# Side-chain changes in a minibinder against a Bacillota nucleotidyl transferase domain protein

## The starting interface

The starting design was a 79-residue, four-helix minibinder modelled against a polymerase nucleotidyl transferase domain-containing protein from Bacillota.

Target sequence: MENYTNLLEKLIPELVRIFQGSITSIILYGSVARGTQTEESDIDIAVLVGSYTKEMHEQMTDLVVDLELEYDKVLSVLLIDYDKFTEWENGSYCIKGGLRYLLHYIG

Starting binder sequence: SAMKMLLFLLIIIKMIQTASEEKKQEFKAKLEKVLEAVEKSGGGITMNQVMQMVINAVKEVFGQSGKRAVEDAEEVKNN

Folding the sequences together gives this model.
Amino acid sequence: MENYTNLLEKLIPELVRIFQGSITSIILYGSVARGTQTEESDIDIAVLVGSYTKEMHEQMTDLVVDLELEYDKVLSVLLIDYDKFTEWENGSYCIKGGLRYLLHYIG
Amino acid sequence: SAMKMLLFLLIIIKMIQTASEEKKQEFKAKLEKVLEAVEKSGGGITMNQVMQMVINAVKEVFGQSGKRAVEDAEEVKNN
Repeated sequence: MENYTNLLEKLIPELVRIFQGSITSIILYGSVARGTQTEESDIDIAVLVGSYTKEMHEQMTDLVVDLELEYDKVLSVLLIDYDKFTEWENGSYCIKGGLRYLLHYIG
Repeated sequence: SAMKMLLFLLIIIKMIQTASEEKKQEFKAKLEKVLEAVEKSGGGITMNQVMQMVINAVKEVFGQSGKRAVEDAEEVKNN
């Protein structure tokens, strides 16, 4: 049985409830997105949001922990500030923008 | 493409989230040199070459603790 499918079917509506209209996109990446996962693989998700509160972030963290326990899976969720991310858009090739985003992320 | 770069960045960001402040600043210094090289190249460095430079920086700063990120990042670079 593919536990990650059931997990995702629960996760996505709850993320929409927590962040409401702030969600820009939810991205599945890593081995699960490529179909190369093992039973030990993390489920890698990026949630791109416009603005969010500390309470929304805490609600997401609680949800993630609950789902990890229910499905016995490691669920890695990154919460990405979409507006900040797009400020560094690399016009021609995304290269400089990506590097600048990383530098700013580290601080 | 833009999606390939985004996926690459997500992998690096995931790794950084669990890194010590000391390791983050060491990595930042390496990334500053990568950005400088890209700027001096005048467009002569490809996306895959930049990805490899960043992967090398991960290896240099994080060693074994960065192994998973390196494997995932190389897969994105090569696909």

Binder helix 1 laid Leu6, Leu9, Leu10, Ile12, Ile13 and Ile16 across a hydrophobic target surface that included strand residues Leu78 and Ile80 and helical residues Phe85, Leu102, Tyr105 and Ile106. Binder helices 2 and 3 covered target Ile95, Leu99 and Leu103. Salt bridges joined binder Lys14 to target Asp42 and Asp44, binder Glu39 to target Arg100, and binder Glu75 to target Arg34.

Each round changed the binder and was compared with the parent, the best design up to that point. All structures and effects on binding were computed, and none has been tested by experiment.

## Helices 1 and 2 on the hydrophobic surface

In round 1, p.Ile13Met was expected to enhance affinity, and the variant became the parent. Methionine met the same target residues as isoleucine: Leu78, Ile80, Tyr101, Leu102 and Tyr105. Binder Gln17 meanwhile lost its hydrogen bond to target Tyr105. The contacts alone did not explain the gain, although a flexible, unbranched chain may have fitted this pocket more comfortably.

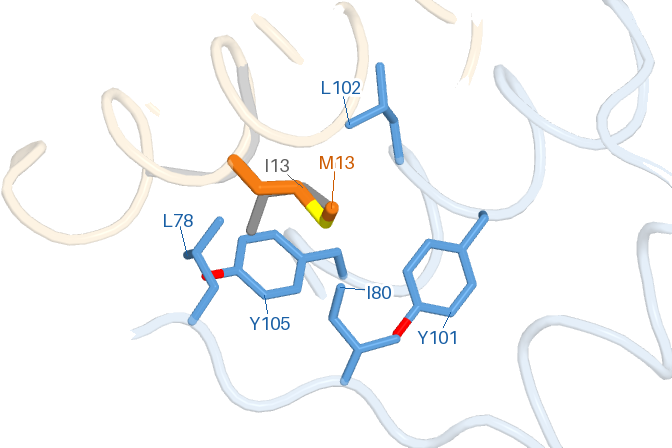
Binder change p.Ile13Met, with the old side chain in gray, the new one in orange, and target Leu78, Ile80, Tyr101, Leu102 and Tyr105 in blue. Here and below, any dashes link polar atoms that lie close in one sampled model; the discussion ignores those that don't recur across predictions.

Round 2 tested p.Met13Phe, which was expected to reduce affinity. The ring retained most of methionine's partners but lost target Ile80, and binder Phe27 parted from target Ile106. Hydrophobicity alone thus seemed insufficient, perhaps because a rigid ring could not follow the shape of the pocket. Met13 was kept.

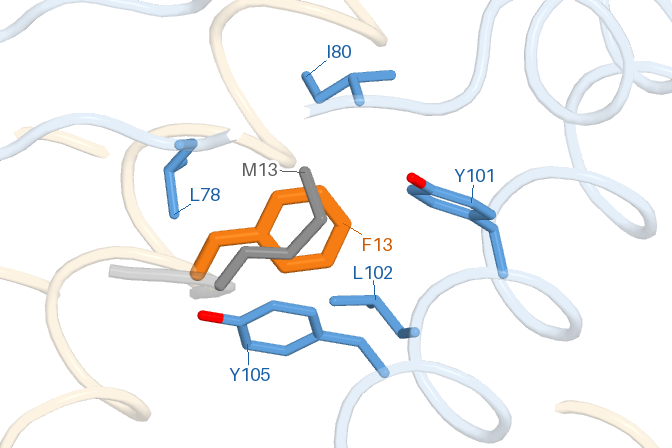
Binder change p.Met13Phe among target Leu78, Ile80, Tyr101, Leu102 and Tyr105.

For p.Leu6Val/p.Val34Ala/p.Leu35Lys in round 3, the expected effect was a large reduction in affinity, and the parent stood. Binder Leu6 had only grazed target Ile27, whereas binder Val34 and Leu35 had both covered target Leu99. The variant could not be placed reliably on the target. Shrinking one of that pair and charging the other plausibly uncovered a hydrophobic patch, but no change was tested alone.

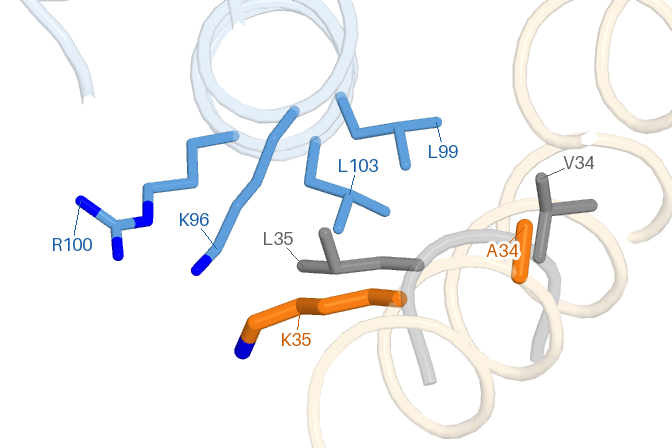
Binder changes p.Leu35Lys and p.Val34Ala with target Lys96, Leu99, Arg100 and Leu103.

Round 4 combined p.Leu9Phe/p.Met13Tyr/p.Gln25His/p.Thr46Trp, a set that was expected to reduce affinity and was discarded. Binder Phe9 added target Leu99 to its partners, while positions 25 and 46 remained peripheral. Binder Tyr13 kept target Leu78 and Tyr105 but gave up Ile80, Tyr101 and Leu102, and binder Lys14 lost its salt bridge to target Asp42. A poorly fitting ring at position 13 would agree with round 2, though the other changes may have contributed.

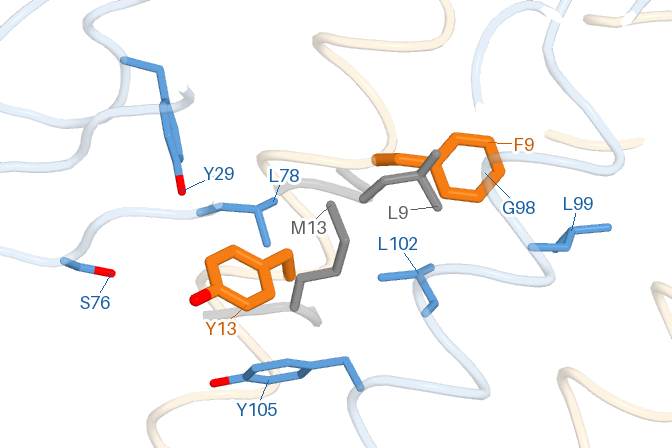
Binder changes p.Met13Tyr and p.Leu9Phe with target residues including Leu78, Gly98, Leu99, Leu102 and Tyr105.

## The rim of the interface

In round 5, p.Glu75Ala was expected to leave affinity about the same and was not adopted. Alanine removed the salt bridge between binder helix 4 and target Arg34 and formed no lasting contact in its place. Ion pairs at an interface edge often contribute little, because water solvates the separated charges well.

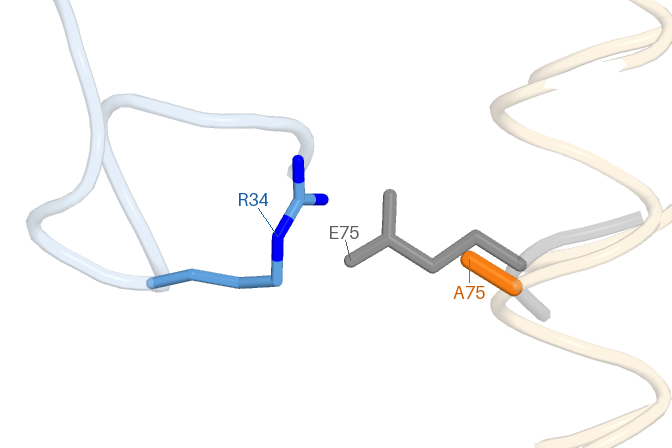
Binder change p.Glu75Ala beside target Arg34.

The changes of round 6, p.Ala2Ser/p.Lys24Arg/p.Ile45Leu, had no appreciable effect on expected affinity, so the parent was retained. Binder position 2 lost target Tyr93, loop position 45 lost a faint contact with target Ile95, and position 24 stayed at the fringe of target Ile106. These contacts appeared dispensable, or were offset by a new one between binder Ile11 and target Tyr29.

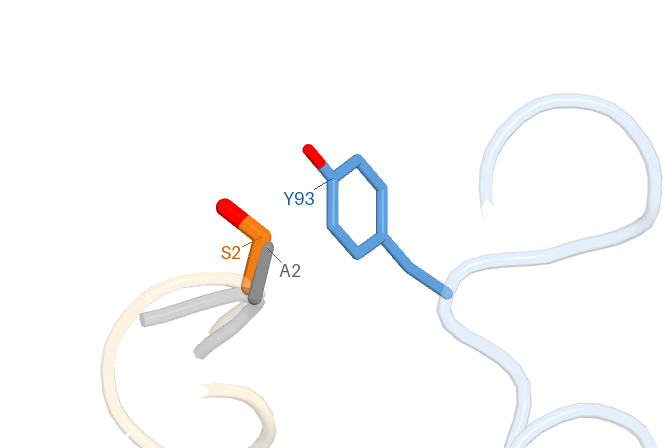
Binder change p.Ala2Ser beside target Tyr93.

With p.Gln17Arg in round 7, predicted affinity was essentially unchanged, and Gln17 stayed. Arginine preserved the hydrogen bond to the backbone of target Val77 and the contact with target Leu78, and added a hydrogen bond to target Ser76. The cost of ordering and desolvating a long, charged side chain may have cancelled the value of that bond.

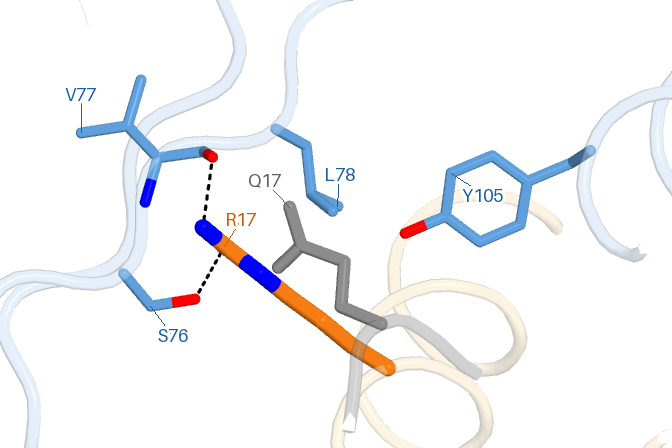
Binder change p.Gln17Arg with target Ser76, Val77, Leu78 and Tyr105.

Round 8 introduced p.Ala2Pro/p.Ile45Leu/p.Glu75Ala, which was expected to enhance affinity; all three changes were carried forward. Binder Pro2 rested against target Tyr93 as alanine had, while Leu45 and Ala75 made no persistent contact. Binder Glu39 gained target Lys96, but several hydrophobic contacts disappeared elsewhere, leaving no clear explanation. Proline often suits the first turn of a helix, and p.Glu75Ala alone had been neutral, yet the contribution of Pro2 was not isolated.

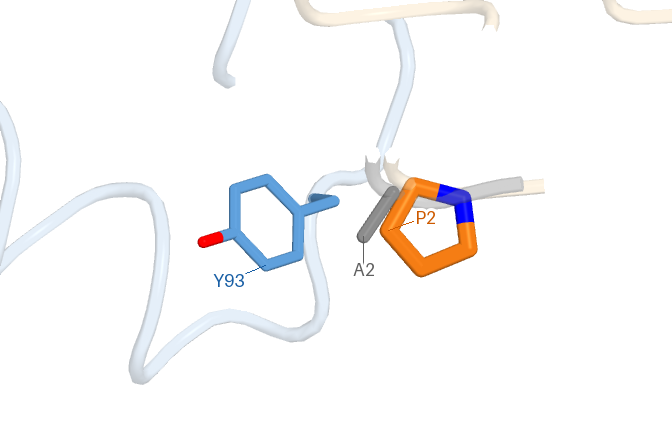
Binder change p.Ala2Pro beside target Tyr93.

## The central turns of helix 1

In round 9, p.Leu10Gly was expected to reduce affinity sharply and was rejected. Leucine had lain against target Tyr29 and Ala46, and without it no dependable binding arrangement emerged. Glycine removes the side chain and tends to destabilize helices, so both the contact and its scaffold may have suffered.

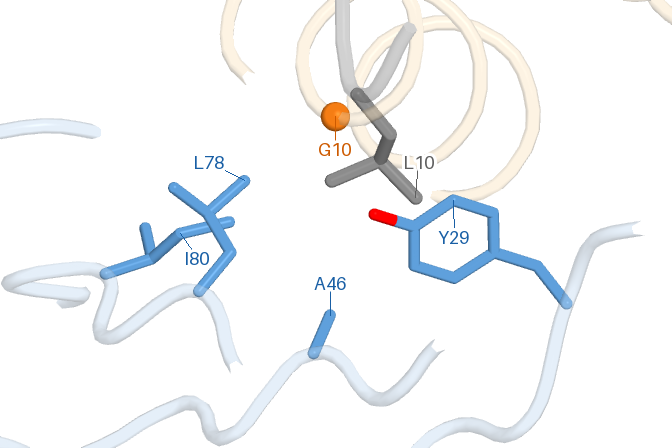
Binder change p.Leu10Gly with target Tyr29, Ala46, Leu78 and Ile80.

Round 10 examined p.Ile16Lys, for which a large reduction in affinity was expected; the parent remained. Isoleucine had covered target Tyr105 and Ile106, whereas the lysine variant's position on the target was uncertain. This nonpolar patch probably offered nothing to compensate for burying a charge.

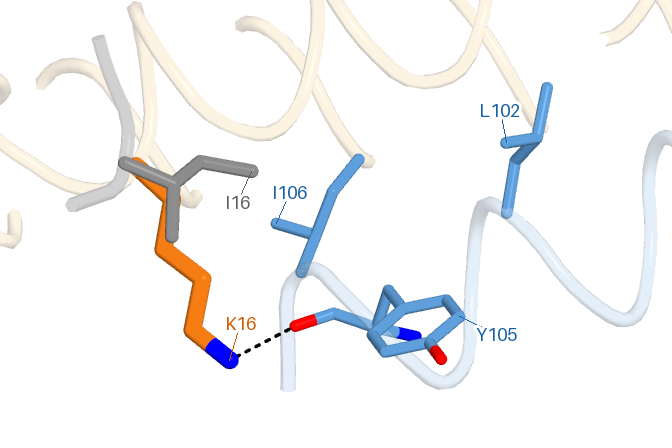
Binder change p.Ile16Lys with target Leu102, Tyr105 and Ile106.

The round 11 set, p.Leu10Phe/p.Ile12Phe/p.Met13Val, was expected to reduce affinity greatly and was dropped. Binder position 10 shifted from target Tyr29 and Ala46 to Ile80 and Phe85, while position 12 kept target Leu102. Binder Val13 reached only target Tyr105, losing the rest of the pocket and a backbone hydrogen bond to that tyrosine. Two bulky rings beside a shortened anchor may have reseated the helix, although their effects could not be separated.

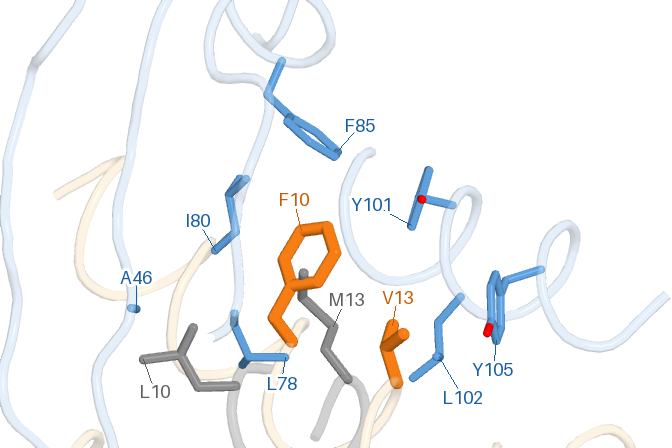
Binder changes p.Met13Val and p.Leu10Phe with target Ala46, Leu78, Ile80, Phe85, Tyr101, Leu102 and Tyr105.

## The flanks near target Arg34 and Ile106

In round 12, p.Ile11Pro/p.Lys24Arg/p.Gly44Lys/p.Asp72Glu was expected to enhance affinity and gave the next parent. Binder Pro11 now brushed target Tyr29, and binder Glu72 approached target Gly30 and Arg34; binder Arg24 remained marginal and Lys44 made no stable contact. Binder Leu10, however, gained target Leu78 and Ile80. Proline usually disrupts a helix, but here it might have adjusted how its neighbour sat, an inference the combined changes left unconfirmed.

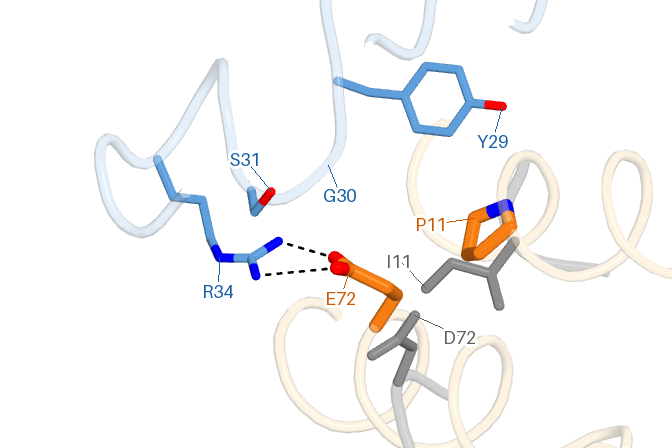
Binder changes p.Asp72Glu and p.Ile11Pro with target Tyr29, Gly30, Ser31 and Arg34.

Round 13 made the reversion p.Arg24Lys, with little difference in expected affinity. Either side chain only skimmed target Ile106, suggesting that arginine had not been needed for the preceding gain. The parent kept Arg24.

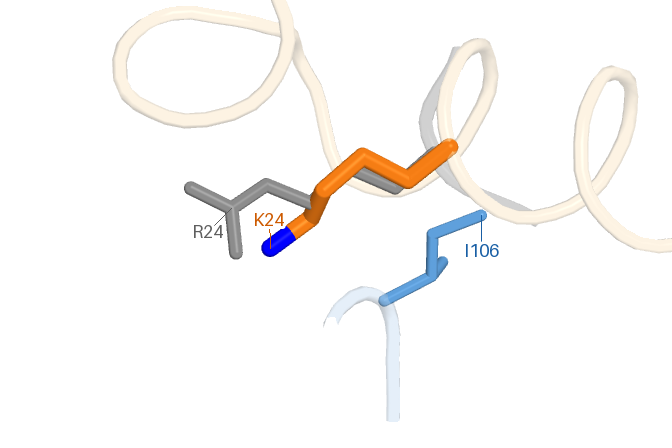
Binder change p.Arg24Lys beside target Ile106.

Together, the round 14 changes p.Pro2Ala/p.Ile16Leu/p.Glu72Asp were expected to enhance affinity, and they entered the parent. Binder Ala2 retained target Glu89, and binder Leu16 retained target Tyr105 and Ile106. Binder Asp72 formed a salt bridge with target Arg34, despite lying near the like charge of target Asp44. That bridge or leucine's greater helix propensity could have helped, but neither was examined separately.

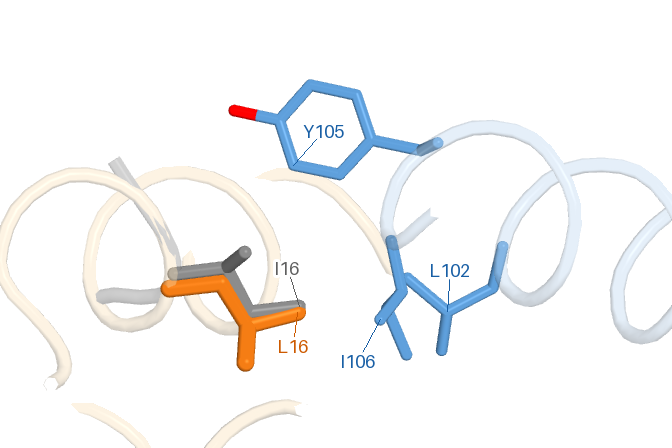
Binder change p.Ile16Leu with target Leu102, Tyr105 and Ile106.

## The helical face of the target

For round 15, p.Leu16Glu/p.Gln25His/p.Val50Ile was expected to reduce affinity substantially and was not kept. Binder Glu16 lost target Tyr105, binder His25 lost glancing contacts with target Ile106 and Gly107, and both Ile50 and the unchanged Val34 of the binder lost target Leu99. The charge at position 16 recalled round 10, but disturbed packing around position 50 was also a plausible cause.

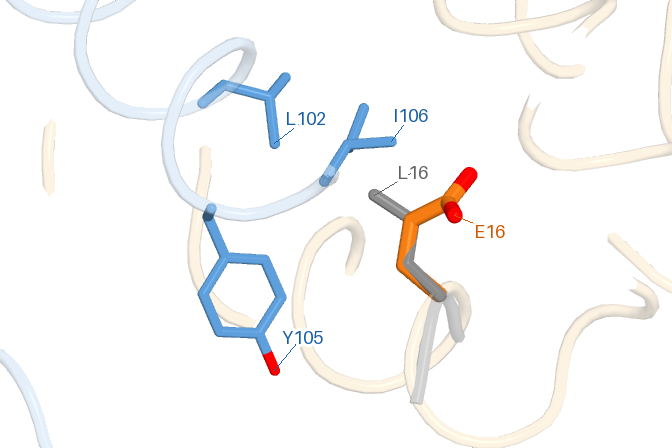
Binder change p.Leu16Glu with target Leu102, Tyr105 and Ile106.

Round 16 tested p.Val50Leu, which was expected to reduce affinity severely, so valine stayed. From binder helix 3, valine had touched both target Ile95 and Leu99, whereas leucine kept only Ile95. Isoleucine had shown the same pattern, suggesting a tightly fitted site with little room for an extra carbon.

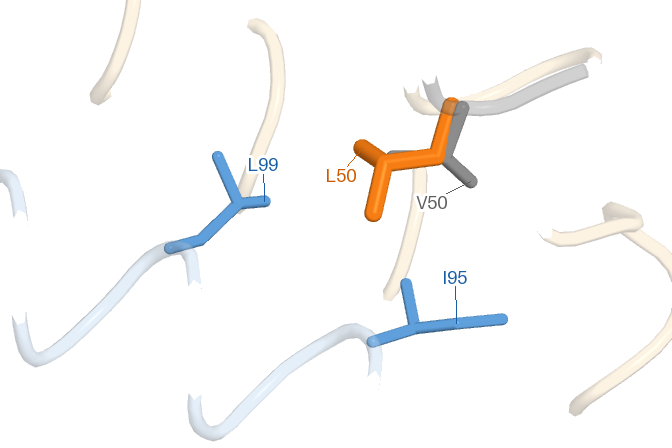
Binder change p.Val50Leu with target Ile95 and Leu99.

In round 17, p.Ala2Met/p.Lys28Met/p.Val38Ile was expected to reduce affinity, and the parent was retained. Binder Met2 added target Tyr82, Phe85 and Thr86. Binder Met28 gained target Leu103 but forfeited lysine's hydrogen bond to the backbone of target Gly107, while binder Ile38 lost target Ile95 and Lys96. Binder Met47 and Val50 also lost target Ile95 and Leu99, respectively. The losses along this target helix apparently outweighed the new contacts.

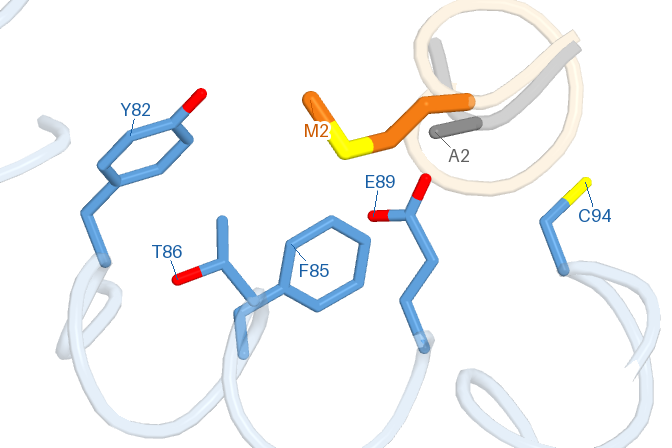
Binder change p.Ala2Met with target Tyr82, Phe85, Thr86, Glu89 and Cys94.

## The interface as a whole

The best design was the round 14 variant, whose predicted affinity was far higher than that of the start. It carried p.Ile11Pro/p.Ile13Met/p.Ile16Leu/p.Lys24Arg/p.Gly44Lys/p.Ile45Leu/p.Glu75Ala.

Final binder sequence: SAMKMLLFLLPIMKMLQTASEEKRQEFKAKLEKVLEAVEKSGGKLTMNQVMQMVINAVKEVFGQSGKRAVEDAEAVKNN

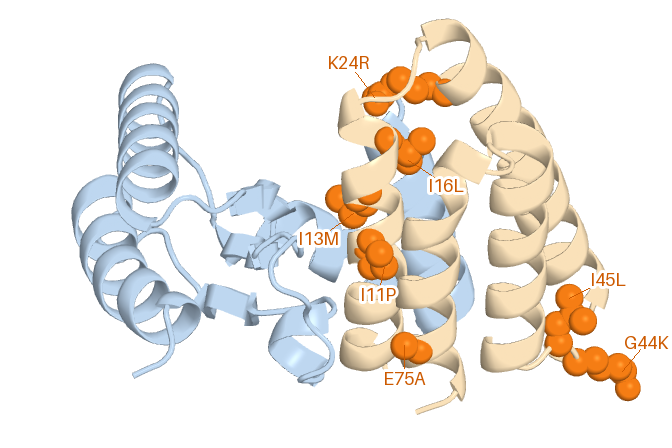
The whole final complex, with the target in pale blue, the binder in pale orange, and side chains that differ from the start as orange spheres.

The predictions favored a closely fitted aliphatic face on binder helix 1. This meant leucine at position 10 against target Tyr29, Ala46, Leu78 and Ile80, flexible methionine at 13 against target Ile80, Tyr101 and Tyr105, and leucine or isoleucine at 16 against target Tyr105 and Ile106. The preferred designs also kept a second patch, in which binder Val34, Leu35, Val38 and Val50 enclosed target Ile95 and Leu99; of these, only Val50 was probed alone.

Around this core, the best model paired binder Lys14 and Arg68 with target Asp42, binder Glu39 with target Arg100, binder Asp72 with target Arg34, and binder Lys28 with the backbone of target Gly107. Their individual worth was not established, and single changes at binder rim positions 17, 24 and 75 mattered little. Within the binder, the predictions disfavored glycine at 10, aromatic rings at 13, charge at 16 and enlargement of the valine at 50, and they favored preserving both hydrophobic patches over adding contacts at the edge.